A phenylalanine sits in a loop of the DM13 domain-containing protein from Cloeon dipterum, flanked by strand residues that mix aromatic, aliphatic and charged side chains. A three-helix minibinder of 67 residues is modelled against this patch. The structures and binding effects described here all come from computation, and none has been measured.

Target: MGEWQIASGGSVPDNAFRAGSDGNPVYVIKAWHEGDLLPGKLASGSAYVPYGGAEIKKDDYEVLLGSNYSWVGHHPSAPLPGNVVPGGQTASGETLYIAHVSIDGVDVIGKFHPSNGKAYIPYFGKELHYENYEILVRN

Starting binder: QEEEEEEDQEEFIEEIREMKKEMNKSEFYKLLDEVMEEMRRQSGGKYSLKAVVEFMRKFFKEFLKKR

Predicted structure:
């Protein structure tokens, strides 16, 4: 379980978790969209979540705080670690987890959707999917 | 089906990689907005990754001619 702070307009709280880089710091966010609470990324002043095949910009979001987190490799057939960080939920109440992939040296944050067996990440206007990714755990 | 979609994903990523070699971030996002706007106009807002890549290639080619 993580501590989250409400933010808007691309703002980043002082103690936001530094989750990676795209040349600038990348942060973990979650935001409401179409009844889902979706994990995503805050990068270069903009927050994005993956939904419906697209990268969706959100002006209002929550930012993950702190520093006691790690990325661990995961694939859909593996059990979730006991210390996994919940990142949101679908409208039907299924918990979503925080997923990471690296694309050409850029860290990209999105959601792992257990029942779909895929991680989904927002990348340049699109929602991409992966069956090999990392998930966020709390140390 | 999923294999075909994965190949389309790889092509999309490759196109982004090539565009980044010739464009700064501002230029890139402006071009991407133009691509998405044109696709919305032509397809009513529904489009495949394959179509996105085709339009990106077309707009990128025009960008290079004007540079």
């Amino acid at each position: 379980m993580g501590e989250w702070q409400i933010a808007s307009g691309g703002s980043v709280p002082d103690n936001a978790f530094r989750a990676g880089s795209d040349g600038n710091p990348v942060y973990v966010i979650k935001a409401w969209h179409e009844g889902d609470l979706l994990p995503g990324k805050l990068a270069s002043g903009s927050a994005y979540v993956p939904y419906g095949g697209a990268e969706i910009k959100k002006d209002d979001y929550e930012v993950l705080l702190g520093s006691n987190y790690s990325w661990v490799g995961h694939h859909p057939s593996a059990p979730l670690p006991g210390n996994v960080v919940p990142g949101g939920q679908t409208a039907s109440g299924e918990t979503l987890y925080i997923a990471h992939v690296s694309i050409d040296g850029v860290d990209v944050i999105g959601k792992f959707h257990p029942s779909n067996g895929k991680a989904y990440i927002p990348y340049f206007g699109k929602e991409l999917h992966y069956e090999n990714y990392e998930i966020l755990v709390r140390n | 089906q999923e294999e075909e979609e994965e190949e389309d994903q790889e092509e999309f990523i490759e196109e982004i990689r090539e565009m980044k070699k010739e464009m700064n971030k501002s230029e890139f996002y402006k071009l991407l907005d133009e691509v998405m706007e044109e696709m919305r106009r032509q397809s009513g807002g529904k489009y495949s990754l394959k179509a996105v890549v085709e339009f990106m290639r077309k707009f990128f080619k025009e960008f290079l001619k004007k540079r």

That phenylalanine is target F124, and the binder's F12, I16, K20, F28, Y29 and L32 gather around it. Binder F12 also reaches target Y123, K126 and L128, while binder R17 forms a salt bridge with target D104. Below, mutations are always in the binder, residues numbered above 67 are always the target's, and lower-numbered target residues are identified as such. Each mutant is made from, and compared with, the best design so far, called the template.

Problem: What does E5A/I13F/K20L/L49T do to the starting design?

Solution: It brings a large predicted loss. In helix 1, F13 keeps the isoleucine's contacts with I103 and L128 and adds Y123, but the binder moves and I16 loses Y123. The ring may be crowding its neighbour. L20 and T49 keep their partners, F124 and K126, while A5 only grazes H129. No single mutation can be blamed.

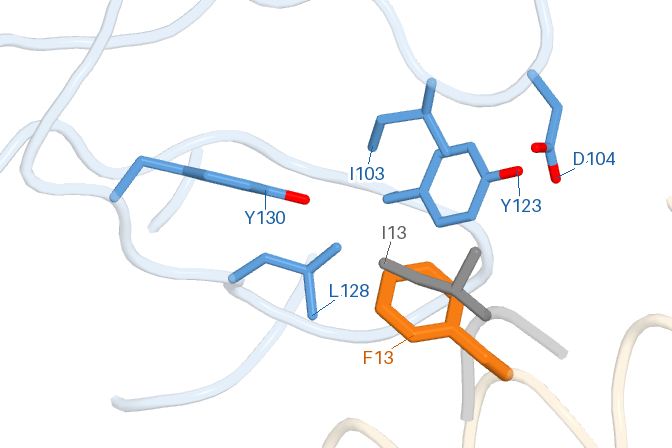
I13F near target I103, Y123 and L128, with the old side chain gray, the new one orange and target residues blue. Only one of the repeated predictions is pictured each time, with dashes for its possible hydrogen bonds; the discussion ignores those that don't recur across predictions.

Problem: How does E5P/I13V/K25F/M36L fare?

Solution: Predicted affinity decreases. P5 leaves H129, and the shorter V13 holds I103 but no longer L128. In helix 2, F25 trades a hydrogen bond with target S44 for contact with target D22, an unpromising partner for a nonpolar ring. The binder repositions, with L36 against G125 and E3 paired with K118, but these additions apparently fall short.

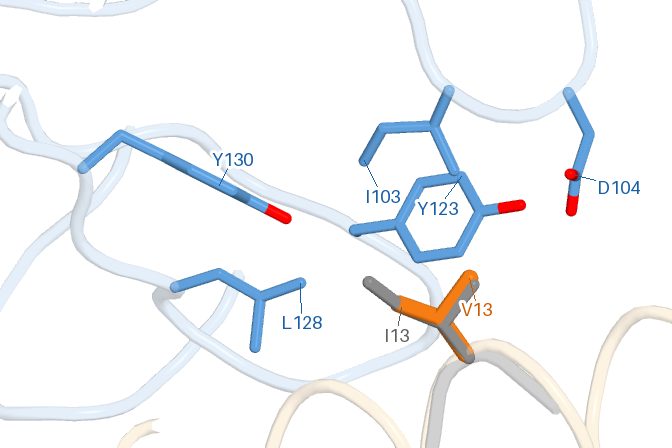
I13V with target I103, Y123 and L128.

Problem: What follows from K25H/F28N, both in helix 2?

Solution: The pair is predicted to weaken binding greatly. H25 loses the hydrogen bond to target S44, and N28 gives up F124. A small polar amide is a poor substitute for one aromatic ring against another, which probably matters more than a new hydrogen bond from K20 to Y123.

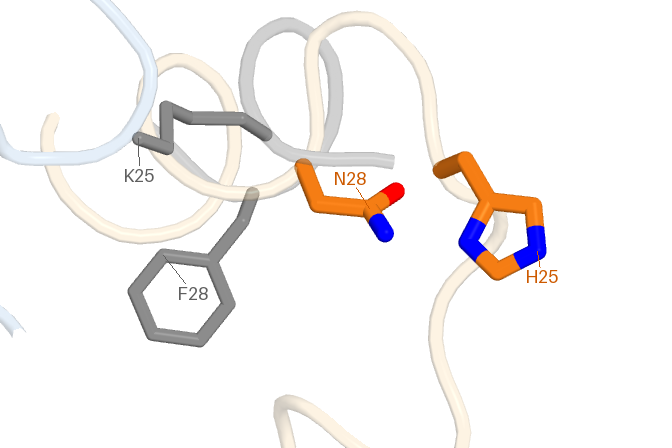
K25H/F28N, with the old binder laid onto the new pose and no target residue near enough to draw.

Problem: What about E5Y/I13Q/I16L/F28Y?

Solution: The predicted loss is large, and the binder cannot be placed reliably. In the template, I13, I16 and F28 cover I103, L128, Y123 and F124. Adding an amide and a hydroxyl to this largely nonpolar face, while reshaping position 16, plausibly spoils the fit. The template's E5 also lies against H129, so that change may contribute.

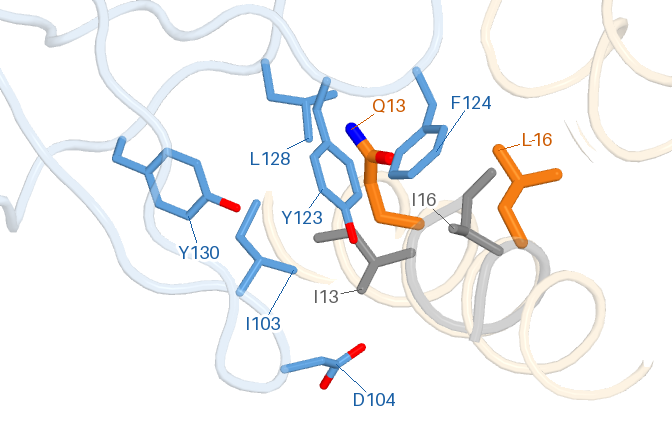
I13Q/I16L laid onto the earlier design's pose, near target I103, Y123, F124 and L128.

Problem: Where does E5S/R40E/V53I/F59Y leave the binder?

Solution: Predicted affinity is essentially unchanged. Positions 40, 53 and 59 have no lasting contact with the target before or after. S5 releases H129, but E4 hydrogen-bonds to it through the backbone and E3 forms a salt bridge with K118, so the acidic N-terminal loop seems able to compensate. The template stays.

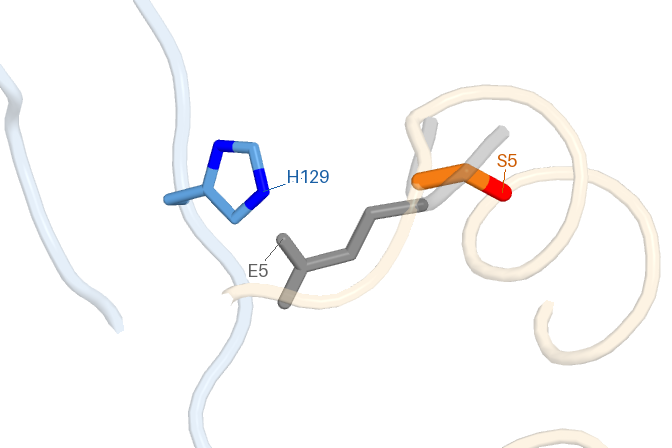
E5S beside target H129.

Problem: What is the effect of F12L/I16L/L32I?

Solution: Predicted affinity decreases sharply, with no dependable placement on the target. All three original residues touch F124, and F12 also spans Y123, K126 and L128. Each replacement is still hydrophobic, which suggests that shape matters too: leucine lacks the broad, flat face of phenylalanine.

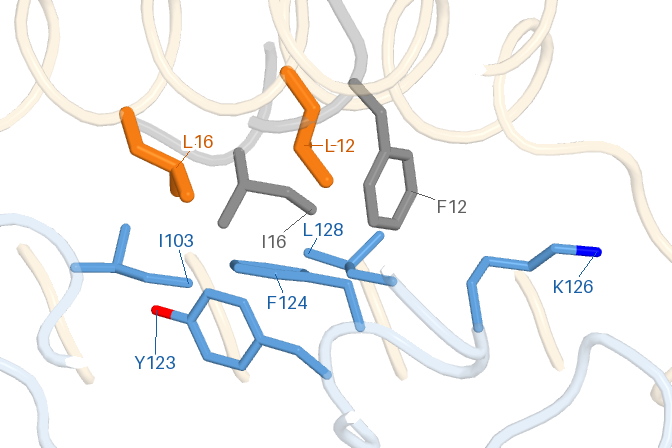
F12L/I16L with target Y123, F124, K126 and L128.

Problem: How does the binder respond to E5Q/L32G?

Solution: This mutant is predicted to weaken binding. Q5 leaves H129, and G32 only brushes the F124 that leucine pressed against. M36 now meets F124 and G125, but K20 loses F124. Glycine removes nonpolar surface and tends to destabilize a helix, and either could contribute.

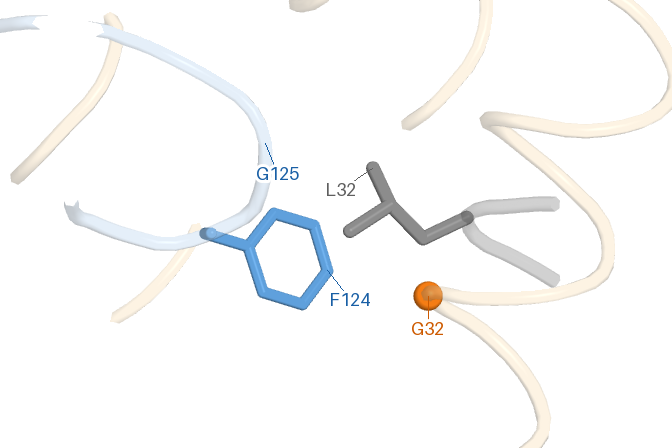
L32G near target F124 and G125.

Problem: What happens with F12A/I13V/F28W?

Solution: A large predicted loss results, and the model settles on no trustworthy arrangement. Alanine removes the ring that spans Y123, F124, K126 and L128, valine shortens the side chain facing I103, and tryptophan asks for more room beside F124. Bulk added in helix 2 seems not to replace what is taken from helix 1.

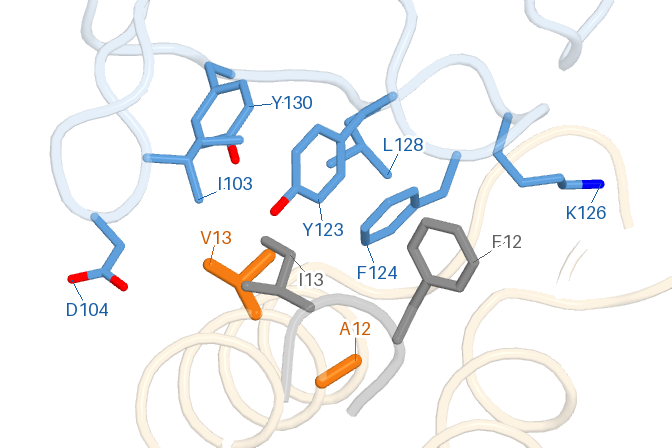
F12A/I13V with target I103, Y123, F124, K126 and L128.

Problem: What does E2S/F12I/F28L/L32F achieve?

Solution: It is predicted to weaken binding severely, and where the binder sits becomes uncertain. S2 removes a negative charge that lay near E131, which in principle eases repulsion. However, the rings at 12 and 28 both leave the cluster around F124, and a new one at 32 apparently cannot stand in for them.

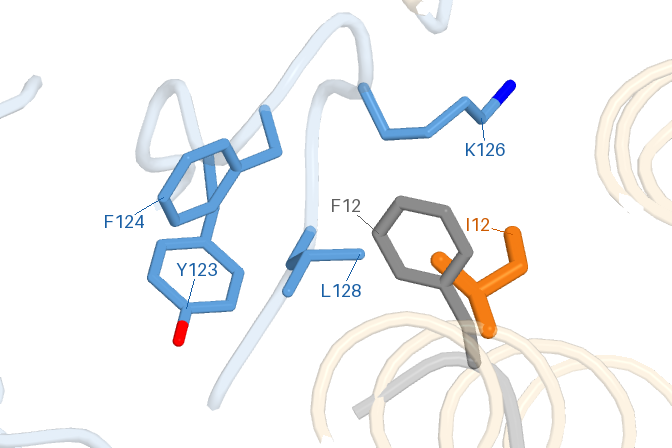
F12I with target Y123, F124, K126 and L128.

Problem: What comes of S48T/V52A, in helix 3 and the loop leading into it?

Solution: The outcome is a predicted gain. Neither original residue has a lasting target contact; T48 now lightly touches K126, and A52 stays clear. The binder resettles, with E3 lying against K118 and hydrogen-bonding to Y120, and E2 no longer near the like-charged E131. The benefit may therefore be indirect. This mutant becomes the template.

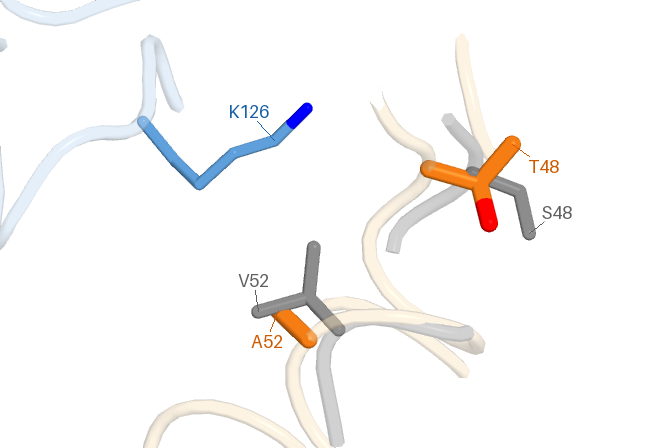
S48T/V52A near target K126.

Problem: On this template, what does M36L/V53I do?

Solution: Predicted affinity decreases greatly. L36 sits more firmly against G125 than methionine did, while I53 stays off the target. E3 loses K118 and Y120, and E2 takes up K118 but again approaches E131. That reversal may contribute, yet the contacts hardly explain so large a loss, especially as V53I appeared earlier in a neutral mutant.

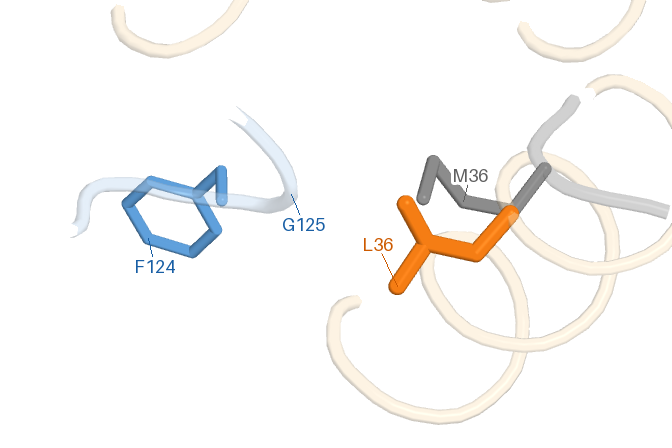
M36L with target F124 and G125.

Problem: How does trimming or reshaping aliphatic side chains with I13V/L32I/V35A turn out?

Solution: It gives a predicted loss. V13 only skims I103, L128 and their neighbours, where isoleucine made fuller contact. I32 keeps F124, and position 35 is off the interface either way. Looser contact at 13 or poorer packing within the binder at 35 could be involved; this mutant cannot separate them.

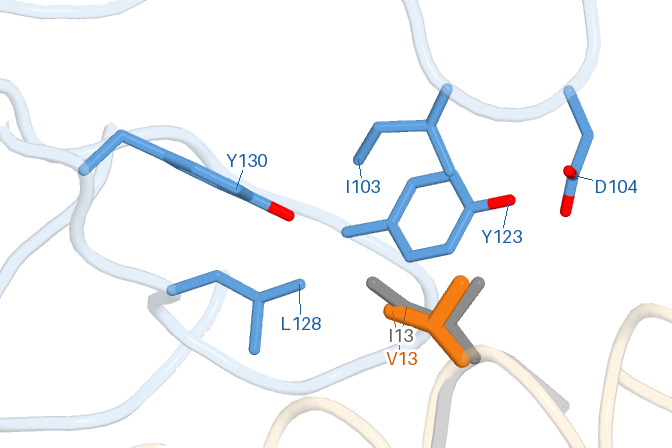
I13V facing target I103, D104, Y123, L128 and Y130.

Problem: What is the result of E4Y/Q9F/I13V?

Solution: Binding is predicted to weaken greatly, with no credible docked position. In the template, E4 has a salt bridge to K126 and a backbone hydrogen bond to H129, while Q9 rests on L128 and hydrogen-bonds to the H129 backbone. Tyrosine lacks the charge and phenylalanine the amide, so polar anchoring is probably lost, alongside the shortening at 13.

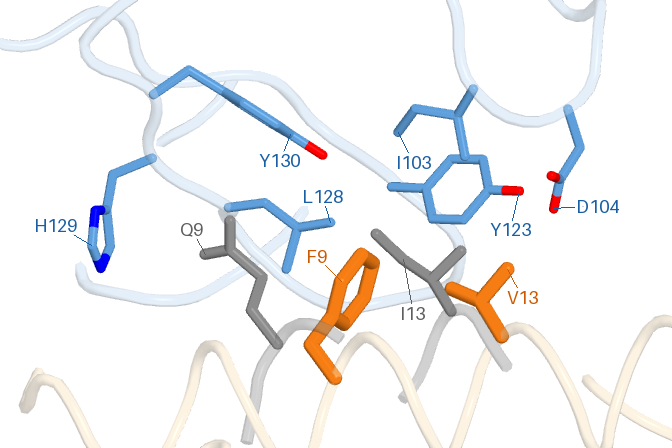
Q9F/I13V laid onto the earlier design's pose, near target I103, L128 and H129.

Problem: How does E3D/K20R/T48F compare?

Solution: Predicted affinity holds about level. The shorter D3 drops K118 and Y120, F48 leaves K126, and R20 lies against F124, which lysine only grazed. As the binder moves, E4 and L32 lose their partners, but M19 meets F124, and salt bridges form from D8 to K126 and from K25 to target D22. The exchanges seem to cancel, and the template is kept.

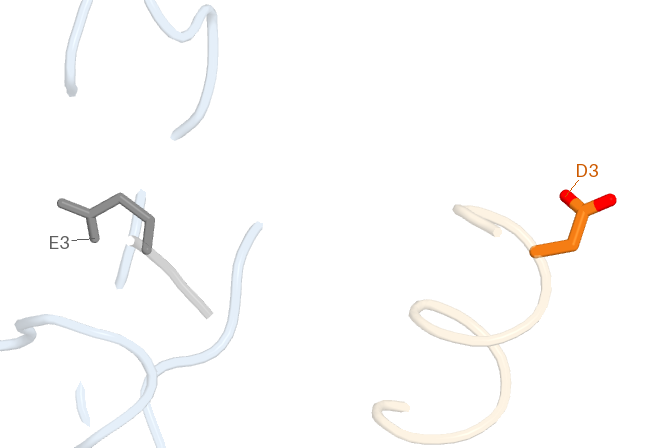
E3D, with the old binder laid onto the new pose and no target residue close enough to show.

Problem: What does Q9G/K25Q/F28L bring?

Solution: A large predicted loss follows. G9 has no side chain to rest on L128 or hydrogen-bond to the H129 backbone. Q25 and L28 both contact F124, but the binder slides, E3 loses Y120 and E4 loses its salt bridge to K126. Y29 newly reaches target Y48 and E55, evidently without making up the difference.

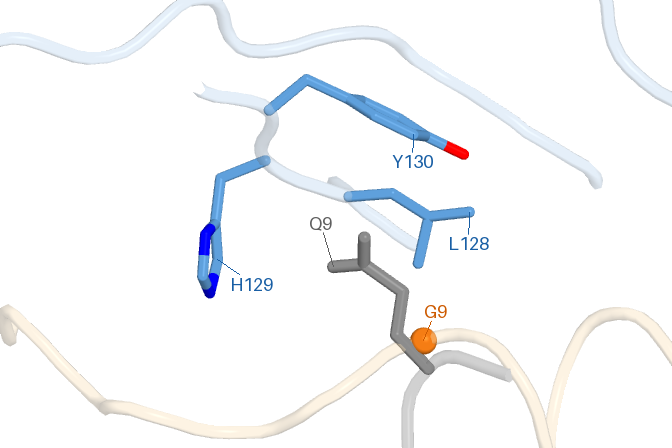
Q9G beside target L128, H129 and Y130.

Problem: What does I13V/K20R/L32I/F55V do?

Solution: Predicted affinity increases, and this becomes the template. V13 again touches the I103 and L128 patch only lightly, I32 keeps F124, and position 55 in helix 3 stays off the target. R20 closes on F124, and arginine's flat, charged end suits an aromatic ring. Since I13V/L32I lost ground when paired with V35A, the difference lies in K20R, F55V or keeping V35, though none is isolated.

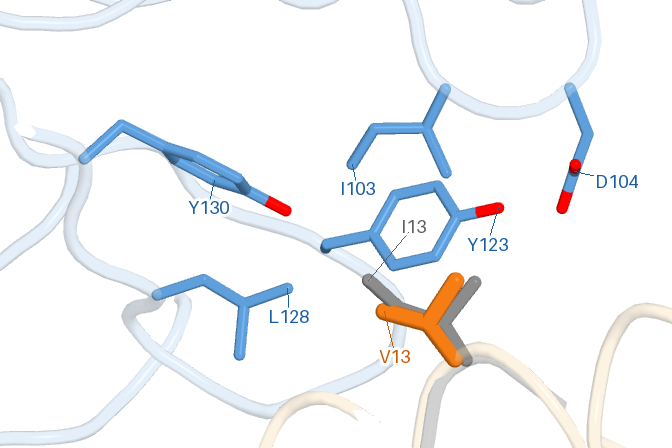
I13V among target I103, D104, Y123, L128 and Y130.

Problem: What is the outcome of M36L/A51E/F59H?

Solution: It is predicted to strengthen binding, and all three mutations are kept. L36 brushes F124 and G125 just as methionine did, and the more polar E51 and H59 in helix 3 stay away from the target. Q1 newly meets target G52, but the contacts explain little. M36L has now appeared in both gains and losses, so its own effect is unresolved.

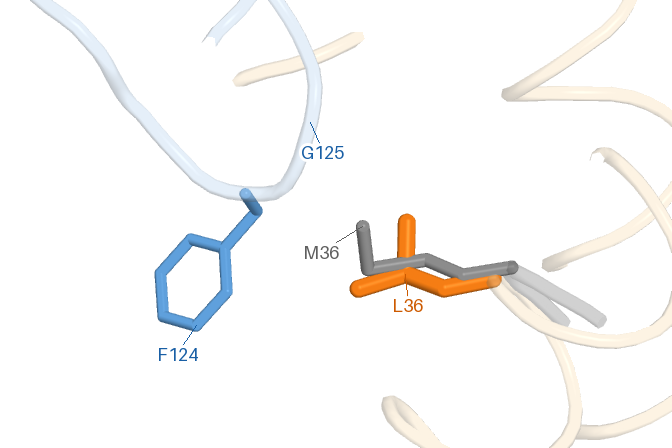
M36L next to target F124 and G125.

This mutant is the best design overall, with a large predicted gain over the start and a confidently modelled interface. It carries I13V/K20R/L32I/M36L/S48T/A51E/V52A/F55V/F59H.

Final binder: QEEEEEEDQEEFVEEIREMRKEMNKSEFYKLIDEVLEEMRRQSGGKYTLKEAVEVMRKHFKEFLKKR

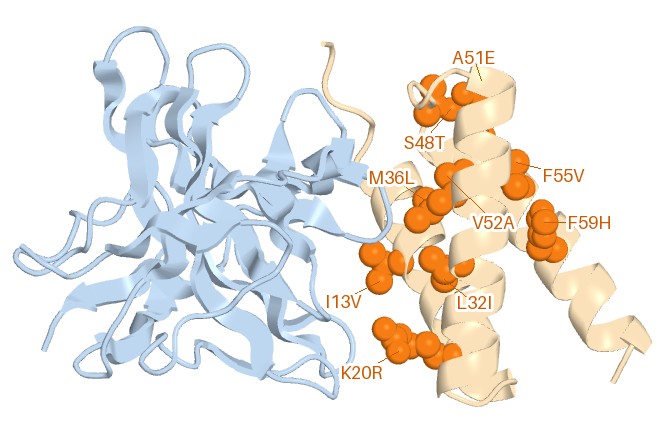
The final complex, with the target pale blue, the binder pale orange and side chains that differ from the start as orange spheres.

What, then, does this target want? The predictions favor a hydrophobic cradle for F124, built from binder F12, I16, F28, Y29 and a leucine or isoleucine at 32. F12 also covers K126 and L128, and I16 covers Y123. Every mutant that replaces F12, I16 or F28 shows a large predicted loss, although always in company with other mutations. Position 13, facing I103, accepts isoleucine or, in a suitable background, valine, and arginine is compatible with position 20.

Around that core, the predictions favor matched polar partners: glutamine at 9 for the H129 backbone, arginine at 17 for D104, and glutamates at 3 and 4 for K118, Y120 and K126, though E3 and E4 can be traded for other contacts. Binder Y47 adds a backbone hydrogen bond to K126 and, with L49, lies against it.

The predictions argue against removing or altering the rings at 12 and 28, putting polar groups or glycine into the hydrophobic face, and giving up the amide at 9. They leave the most room for gains at the edge of the interface and in helix 3, where a mutation's effect appears to depend on what accompanies it.